Nanobody Substitutions Against UPF0235 Protein HKO70_01645

The target is UPF0235 protein HKO70_01645, from Acidimicrobiia: MADPLRFEVRVRPRARSTSVGGTWGPADALVVSVTAPAVDGQGNRAVLKLLASALHVRPRQLSIASGAHHRSKVIELSDPPPGTRDRLEHLRVDPG
The starting design is a nanobody, numbered like the target in plain sequence order: EVQLVESGGGLVQAGGSLRLSCVASGIIADDAVLAWYRQPPGNERDWVATIRLTRTEYADSVKGRFTVSRDNAKNTLYLQMNSLEPEDTATYYCWDLGRKIWGQGTLVTVSS

In silico complex, binder last:
């Protein structure tokens, strides 16, 4: 059983296309671009879905620990598979 | 146009050490985000280490054995690899996030 992993994201709402990658701000928040507004349930579901795909985890493993109504959110990943922390840093570095 | 060129790869016995260099043909800003990746034979490129202005991060498999550093006066990123294992065999690449460019790679082979 692995301890939950928490990490910051910064959501870019109303983007032309969806993506996960890169960092924003001094905390190196992972950037998530979605086509929906960032601050409602539809936007939040889109963010979690993209993160699940990018991290190779199931959507039900992800939740928003704080910031549900803000562009800056803290995400919690329950039971992270081995290598998830490395995958997260890979996404932050955004090699394309 | 800026280019990245890795060097220092070669054949080394398990337990040995190598230092890789990645030289940029242009200026590396102090706050540049630079990374090392490696591609084992027949596999995808895997992240190894990142150096940022005030922080370094390492893949779990290399922590304690590898050290990333930079000398911005020389536009150079380094990877010191100690206690090498056969599983470290790969082509090693440097990556500049700001410019979104890769180096050409340097092959490291670790024999048992």
């Amino acid at each position: 059983m692995a301890d939950p992993l928490r990490f910051e994201v910064r959501v870019r709402p109303r983007a032309r296309s969806t993506s996960v990658g890169g960092t924003w701000g001094p905390a190196d928040a992972l950037v998530v671009s979605v086509t929906a507004p960032a601050v409602d349930g539809q936007g939040n579901r889109a963010v979690l879905k993209l993160l699940a795909s990018a991290l190779h985890v199931r959507p039900r493993q992800l939740s928003i620990a704080s910031g549900a109504h803000h562009r800056s959110k803290v995400i919690e990943l329950s039971d992270p598979p081995p290598g998830t922390r490395d995958r997260l840093e890979h996404l932050r570095v955004d090699p394309g | 146009e800026v280019q990245l060129v890795e060097s220092g790869g070669g054949l080394v016995q398990a337990g040995g050490s190598l230092r890789l260099s990645c030289v940029a043909s242009g200026i590396i800003a102090d706050d540049a985000v630079l990374a090392w990746y490696r591609q084992p034979p027949g596999n995808e490129r895997d992240w190894v280490a990142t150096i940022r202005l005030t922080r370094t991060e390492y893949a779990d498999s290399v922590k304690g054995r590898f050290t990333v550093s930079r000398d911005n006066a020389k536009n150079t990123l380094y990877l010191q690899m100690n206690s090498l294992e056969p599983e470290d065999t790969a082509t090693y690449y440097c990556w500049d996030l700001g410019r979104k460019i890769w180096g050409q790679g340097t092959l490291v082979t670790v024999s048992s």
Every structure, contact and binding effect described here is computed, not measured.

1. Problem: In the binder's CDR2, Arg55 packs against target Asp28 and forms a salt bridge with it. What does R55L do?
Solution: The design underperforms the starting nanobody in silico by a wide margin, so Arg55 stays. The model no longer settles on a reliable binding pose. Leucine is uncharged and cannot pair with an aspartate, which probably accounts for much of the loss.

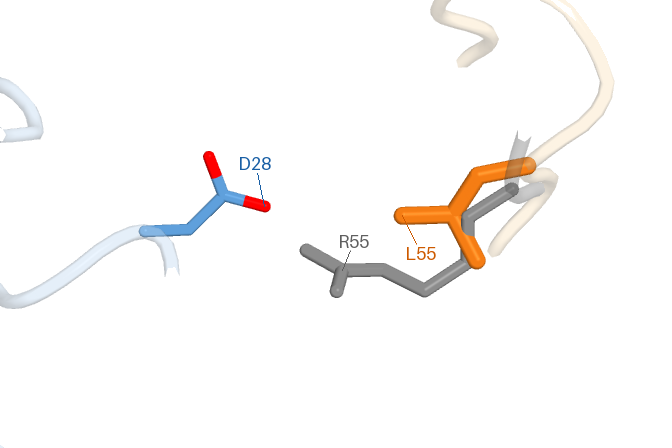
Close-up of R55L beside target Asp28, laid onto the earlier design's pose, with the old side chain gray, the new one orange and the target blue. Here and below, any dashes link polar atoms that lie close in one sampled model; some don't hold up in repeat predictions, and the text doesn't count them.

2. Problem: The binder's Arg52, in CDR2, forms salt bridges with target Asp28 and Glu89. Leu97, in CDR3, packs on target Val93. What follows from R52I together with L97M?
Solution: The pair is far inferior by the score, and neither substitution is kept. No dependable pose emerges. Isoleucine gives up the charge that faced two acidic residues, while methionine is still hydrophobic, so position 52 is the likelier culprit, though the pair does not prove it.

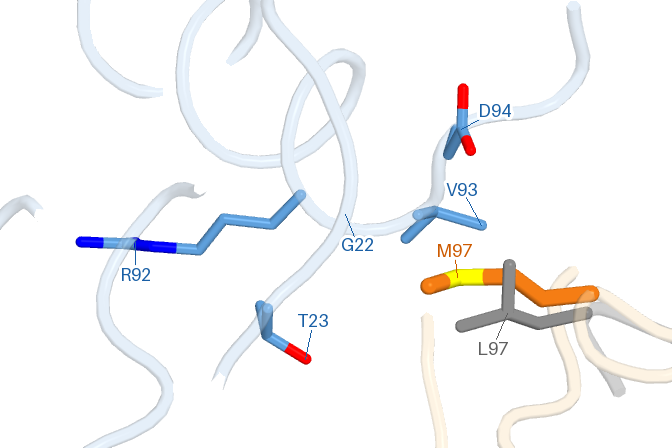
Close-up of L97M, laid onto the earlier design's pose, with target Gly22, Thr23, Arg92, Val93 and Asp94.

3. Problem: Three neighbors in the binder's CDR2 change at once: T50M, E57Q and Y58F. Thr50 hydrogen-bonds to target Glu89 and packs on Val93, Glu57 forms a salt bridge with target Arg85, and Tyr58 hydrogen-bonds to Arg85 through its own backbone. How does the triple fare?
Solution: It is predicted to destabilize the complex severely, and the running best is unchanged. The binding pose becomes uncertain. Methionine cannot replace threonine's hydrogen bond, and glutamine lacks the charge to pair with arginine; either loss may matter, and the design cannot separate them.

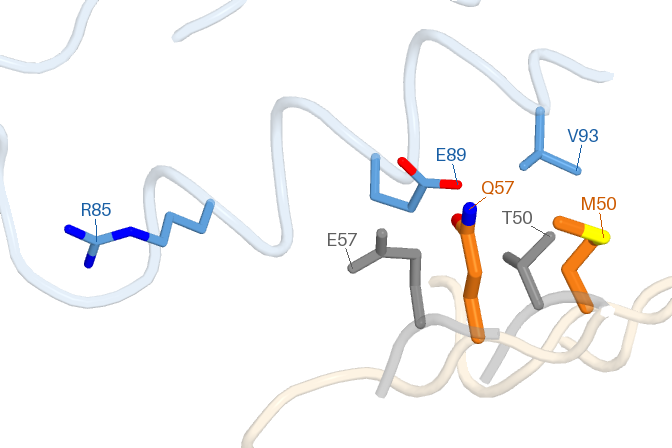
Close-up of T50M and E57Q with target Arg85, Glu89 and Val93.

4. Problem: Val33 lies in the binder's CDR1 and has no steady contact with the target. What is the effect of V33P?
Solution: The substitution is computed to be strongly unfavorable, and Val33 remains. The predicted complex loses its well-defined arrangement. With no contact to lose, the cause may lie inside the binder, since proline restricts the backbone.

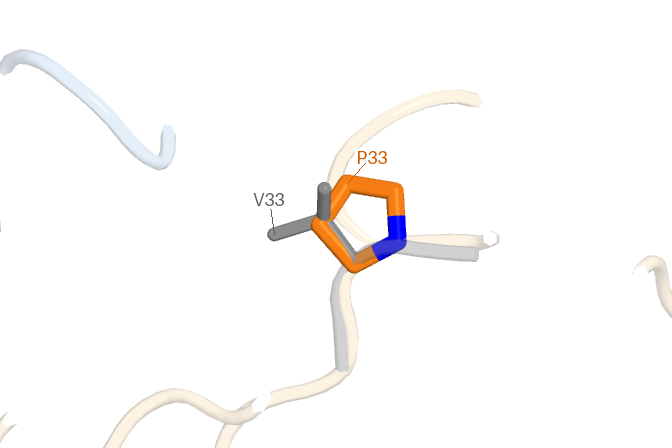
Close-up of V33P, laid onto the earlier design's pose; no target residue is close enough to be drawn.

5. Problem: Both CDR2 arginines of the binder change, as R52K and R55Q. Arg52 bridges target Asp28 and Glu89; Arg55 pairs with Asp28. Is one remaining positive charge enough?
Solution: By the score, this design is far inferior to the running best, which stands. Again the modelled binder finds no trustworthy placement. Lysine keeps a positive charge at 52, but glutamine is neutral, so the lost charge at 55 is a plausible reason, in line with R55L.

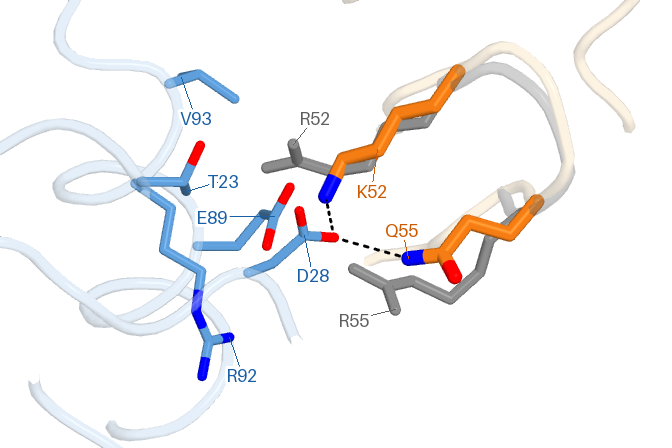
Close-up of R52K and R55Q with target Thr23, Asp28, Glu89, Arg92 and Val93.

6. Problem: R52W puts a large aromatic ring where the binder's Arg52 pairs with target Asp28 and Glu89. Y58Q, also in CDR2, replaces a tyrosine whose backbone hydrogen-bonds to target Arg85. Can the two work together?
Solution: In silico they underperform heavily, and both are dropped. The pose cannot be relied on. Tryptophan offers surface but no charge for the two acidic residues, a likely handicap; the share due to Gln58 is unknown.

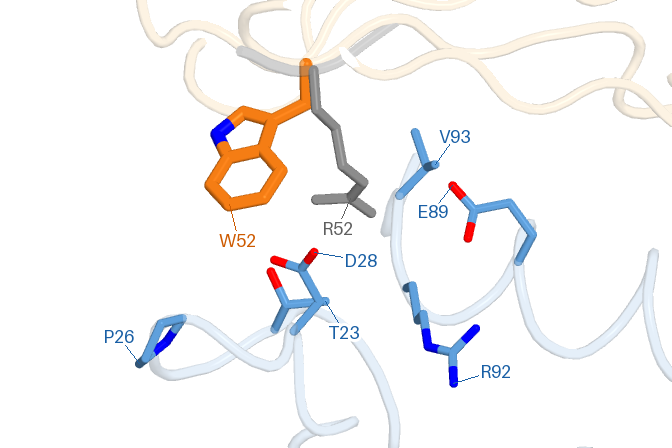
Close-up of R52W, laid onto the earlier design's pose, with target Thr23, Pro26, Asp28, Glu89, Arg92 and Val93.

7. Problem: The binder's Leu97, in CDR3, packs on target Val93 and makes no polar contact. What does L97R change?
Solution: The substitution outperforms the starting nanobody in silico, and Arg97 is carried forward. It still packs on Val93 and adds hydrogen bonds to target Thr23 and to the backbone of target Arg92. A longer, polar side chain can plausibly do both jobs.

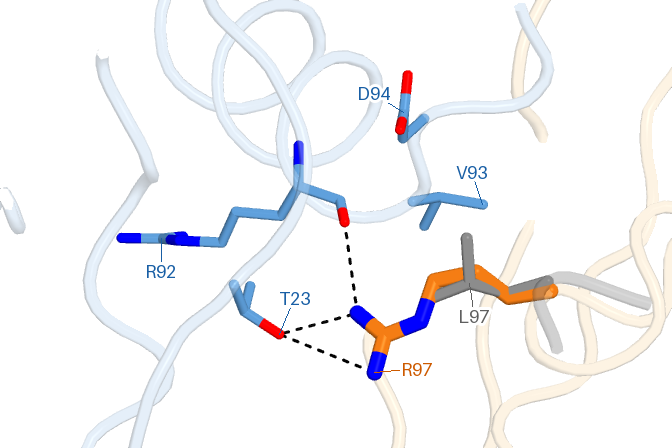
Close-up of L97R with target Thr23, Arg92, Val93 and Asp94.

8. Problem: In the new running best, the binder's Glu57 packs on target Glu89, and Tyr58 only grazes target Asp86. What happens with E57Y and Y58R together?
Solution: The complex is predicted to be greatly destabilized, and the pair is rejected. No firm pose is found. Removing Glu57 takes a negative charge away from Glu89, which might have helped, so the contacts do not explain the result.

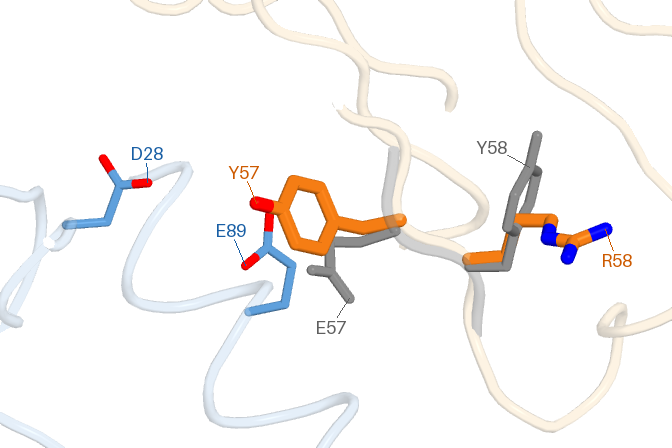
Close-up of E57Y and Y58R, laid onto the earlier design's pose, with target Asp28 and Glu89.

9. Problem: The same CDR2 pair, E57Y and Y58R, is joined by G98K in the binder's CDR3. Glu57 and Tyr58 touch the target as before, and Gly98 has no steady contact. Does the added lysine alter the result?
Solution: This triple is computed to be highly unfavorable, and none of it is kept. The predicted placement remains unsettled. One more positive charge does not rescue the pair, and nothing here shows what Lys98 does by itself.

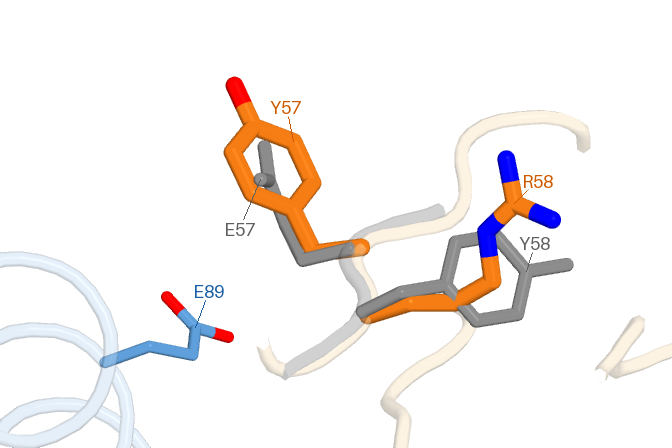
Close-up of E57Y and Y58R, laid onto the earlier design's pose, with target Glu89.

10. Problem: Now E57Y and Y58R are combined with R99N. The binder's Arg99, in CDR3, has no steady contact with the target. What is the outcome?
Solution: The design falls far short of the running best by the score, and Arg99 stays along with Glu57 and Tyr58. The model gives no convincing pose. Since Arg99 was not touching the target, the contacts offer no separate reason for its part.

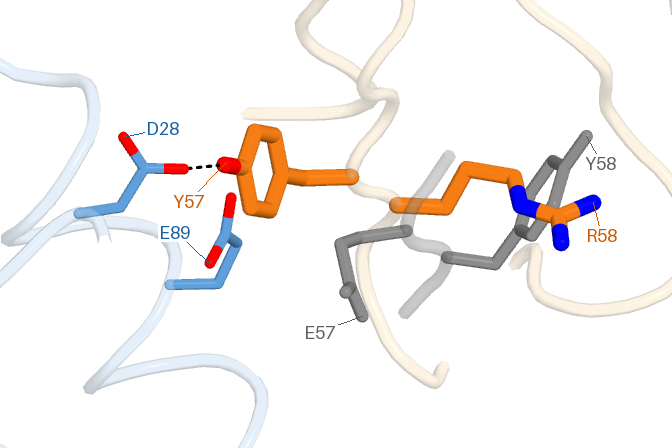
Close-up of E57Y and Y58R with target Asp28 and Glu89.

11. Problem: Y58R is made alone. The binder's Tyr58 only brushes target Asp86, an acidic residue. Does arginine do better there?
Solution: It is far inferior by the score, so Tyr58 is retained. Arg58 also only brushes Asp86 and gains no salt bridge. The contacts do not explain so large a drop, but this single substitution shows that Y58R is enough to spoil this design.

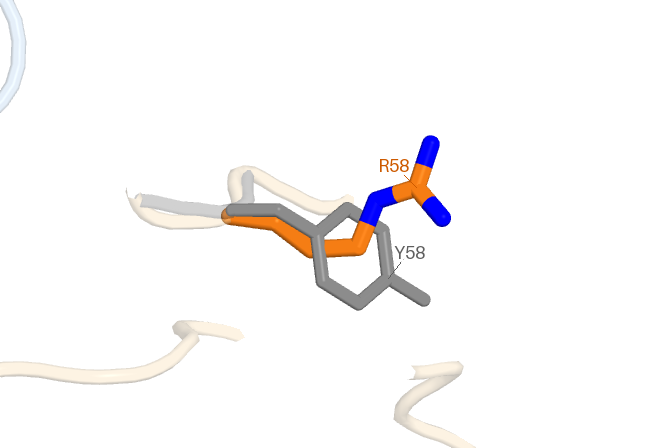
Close-up of Y58R; no target residue is close enough to be drawn.

12. Problem: V33P returns, now with L53P in CDR2 and with Arg97 already present. Neither Val33 nor Leu53 of the binder has a steady target contact. How do the two prolines perform?
Solution: Together they are predicted to stabilize the complex, and both are carried forward. Neither proline touches the target. Elsewhere, the binder's Asp60 gains a salt bridge with target Arg85, and Arg97 trades its earlier hydrogen bonds for one to the backbone of Val93. Trp95 loses its own hydrogen bond to that backbone. Stiffer loops are a possible reason. V33P failed earlier, so the gain may depend on L53P, on Arg97 or on both.

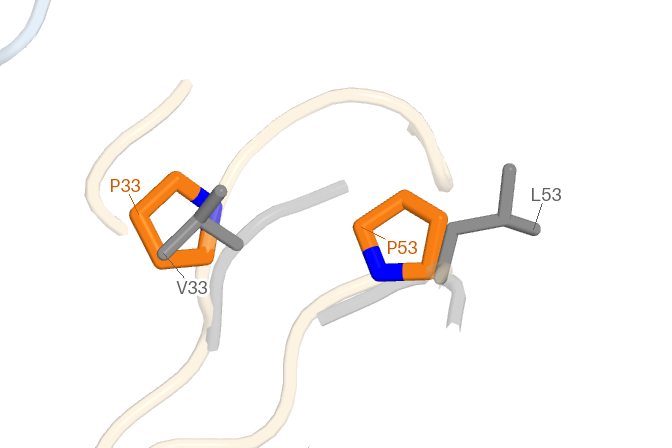
Close-up of V33P and L53P; no target residue is close enough to be drawn.

13. Problem: E57Y and Y58R are made on the proline-bearing design. Here the binder's Glu57 has a salt bridge with target Arg85, and Tyr58 lightly touches Arg85 and Asp86. Does the new background help?
Solution: The pair still underperforms in silico by a wide margin and is not adopted. A clear pose is again missing. Arg58 brings positive charge near Arg85, and Tyr57 cannot keep the salt bridge; both may contribute.

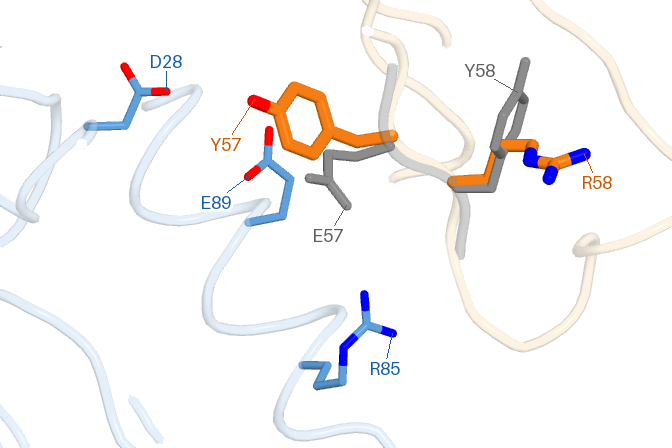
Close-up of E57Y and Y58R, laid onto the earlier design's pose, with target Asp28, Arg85 and Glu89.

14. Problem: R52M and R55L remove both CDR2 arginines of the binder. Arg52 pairs with target Asp28 and Glu89; Arg55 pairs with Asp28 but also sits near target Arg92, a like charge. What is the net effect?
Solution: The double substitution is computed to be very unfavorable, and both arginines stay. The binding arrangement is no longer defined with confidence. Relief from Arg92 evidently does not make up for two lost positive charges facing acidic residues.

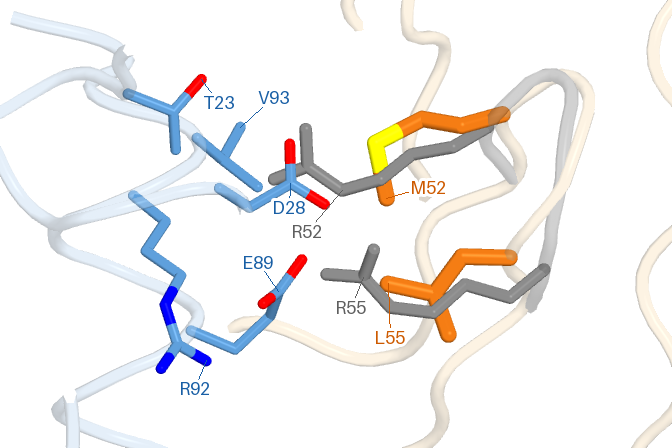
Close-up of R52M and R55L, laid onto the earlier design's pose, with target Thr23, Asp28, Glu89, Arg92 and Val93.

15. Problem: E57Y comes with R97A and G98K, while Tyr58 is left alone. The binder's Glu57 pairs with target Arg85, Arg97 pairs with target Asp94, and Gly98 has no steady contact. What do the three do together?
Solution: They are superior by the score, by a large margin, and all three are carried forward. The binder shifts on the target. Tyr57 packs on Arg85, Asp86 and Glu89, Ala97 packs on Val93, and Lys98 forms a salt bridge with Asp28. The binder's Tyr37 now hydrogen-bonds to the backbone of Val93 instead of to His90, while Thr50 loses its hydrogen bond to Glu89. Broad aromatic contact and a new charge pair probably help, but the credit cannot be divided.

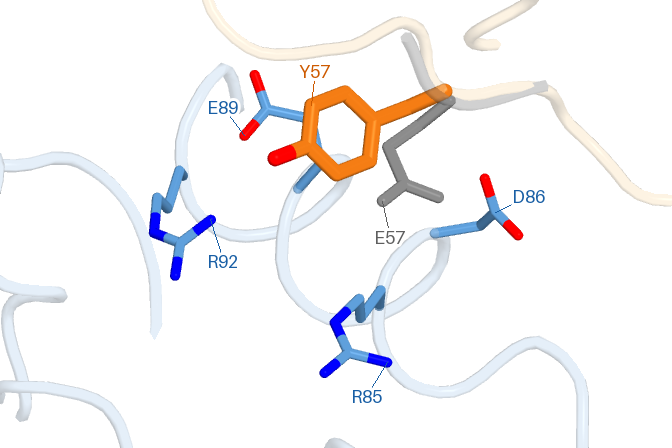
Close-up of E57Y, with the old binder laid onto the new pose, and target Arg85, Asp86, Glu89 and Arg92.

16. Problem: The binder's Lys100, in CDR3, has no steady target contact in the running best. Does K100Q matter?
Solution: It is predicted to destabilize the complex strongly, and Lys100 stays. The pose loses its certainty. The listed contacts do not explain why the lysine is needed.

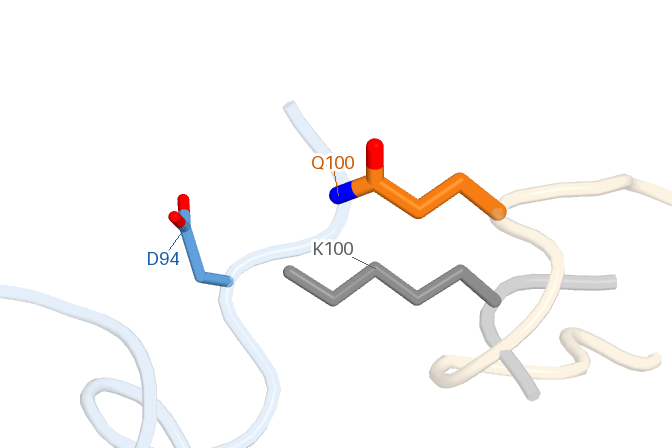
Close-up of K100Q with target Asp94.

The overall best is the design of problem 15, which far outperforms the starting nanobody in silico. It carries V33P, L53P, E57Y, L97A and G98K: EVQLVESGGGLVQAGGSLRLSCVASGIIADDAPLAWYRQPPGNERDWVATIRPTRTYYADSVKGRFTVSRDNAKNTLYLQMNSLEPEDTATYYCWDAKRKIWGQGTLVTVSS

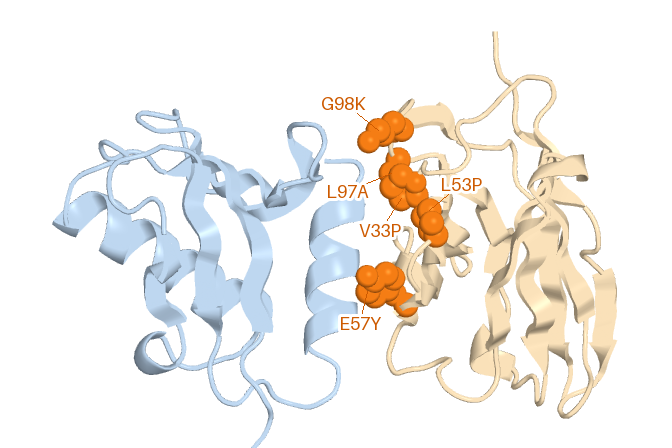
The whole final complex, with the target pale blue, the binder pale orange and the side chains that differ from the start as orange spheres.

What this target wants from a binder

The predictions favor positive charge facing the target's Asp28 and Glu89. Arg52 serves both, and isoleucine, lysine, tryptophan and methionine all fail there, though always alongside another change. Arg55 is needed in the starting design, where R55L fails alone. In the final pose it no longer pairs with Asp28 and sits near Arg85, so its role there is untested. Lys98 now pairs with Asp28.

At 57, a tyrosine lying over Arg85, Asp86 and Glu89 is favored when Tyr58 is kept. Arginine at 58 is best avoided: it fails alone and in every combination. Position 97 sits against Val93 and accepts arginine or, in the final combination, alanine. The prolines at 33 and 53 are supported only as a pair. Thr50 and Lys100 are safer left alone, although the case against methionine at 50 comes from a triple change.

The binder's Tyr37, Trp47, Trp95 and Trp102 provide aromatic surface around Asp86, His90, Val93 and Pro95, and Lys63 pairs with Asp86. None of these five was varied, so their importance is inferred from contacts alone.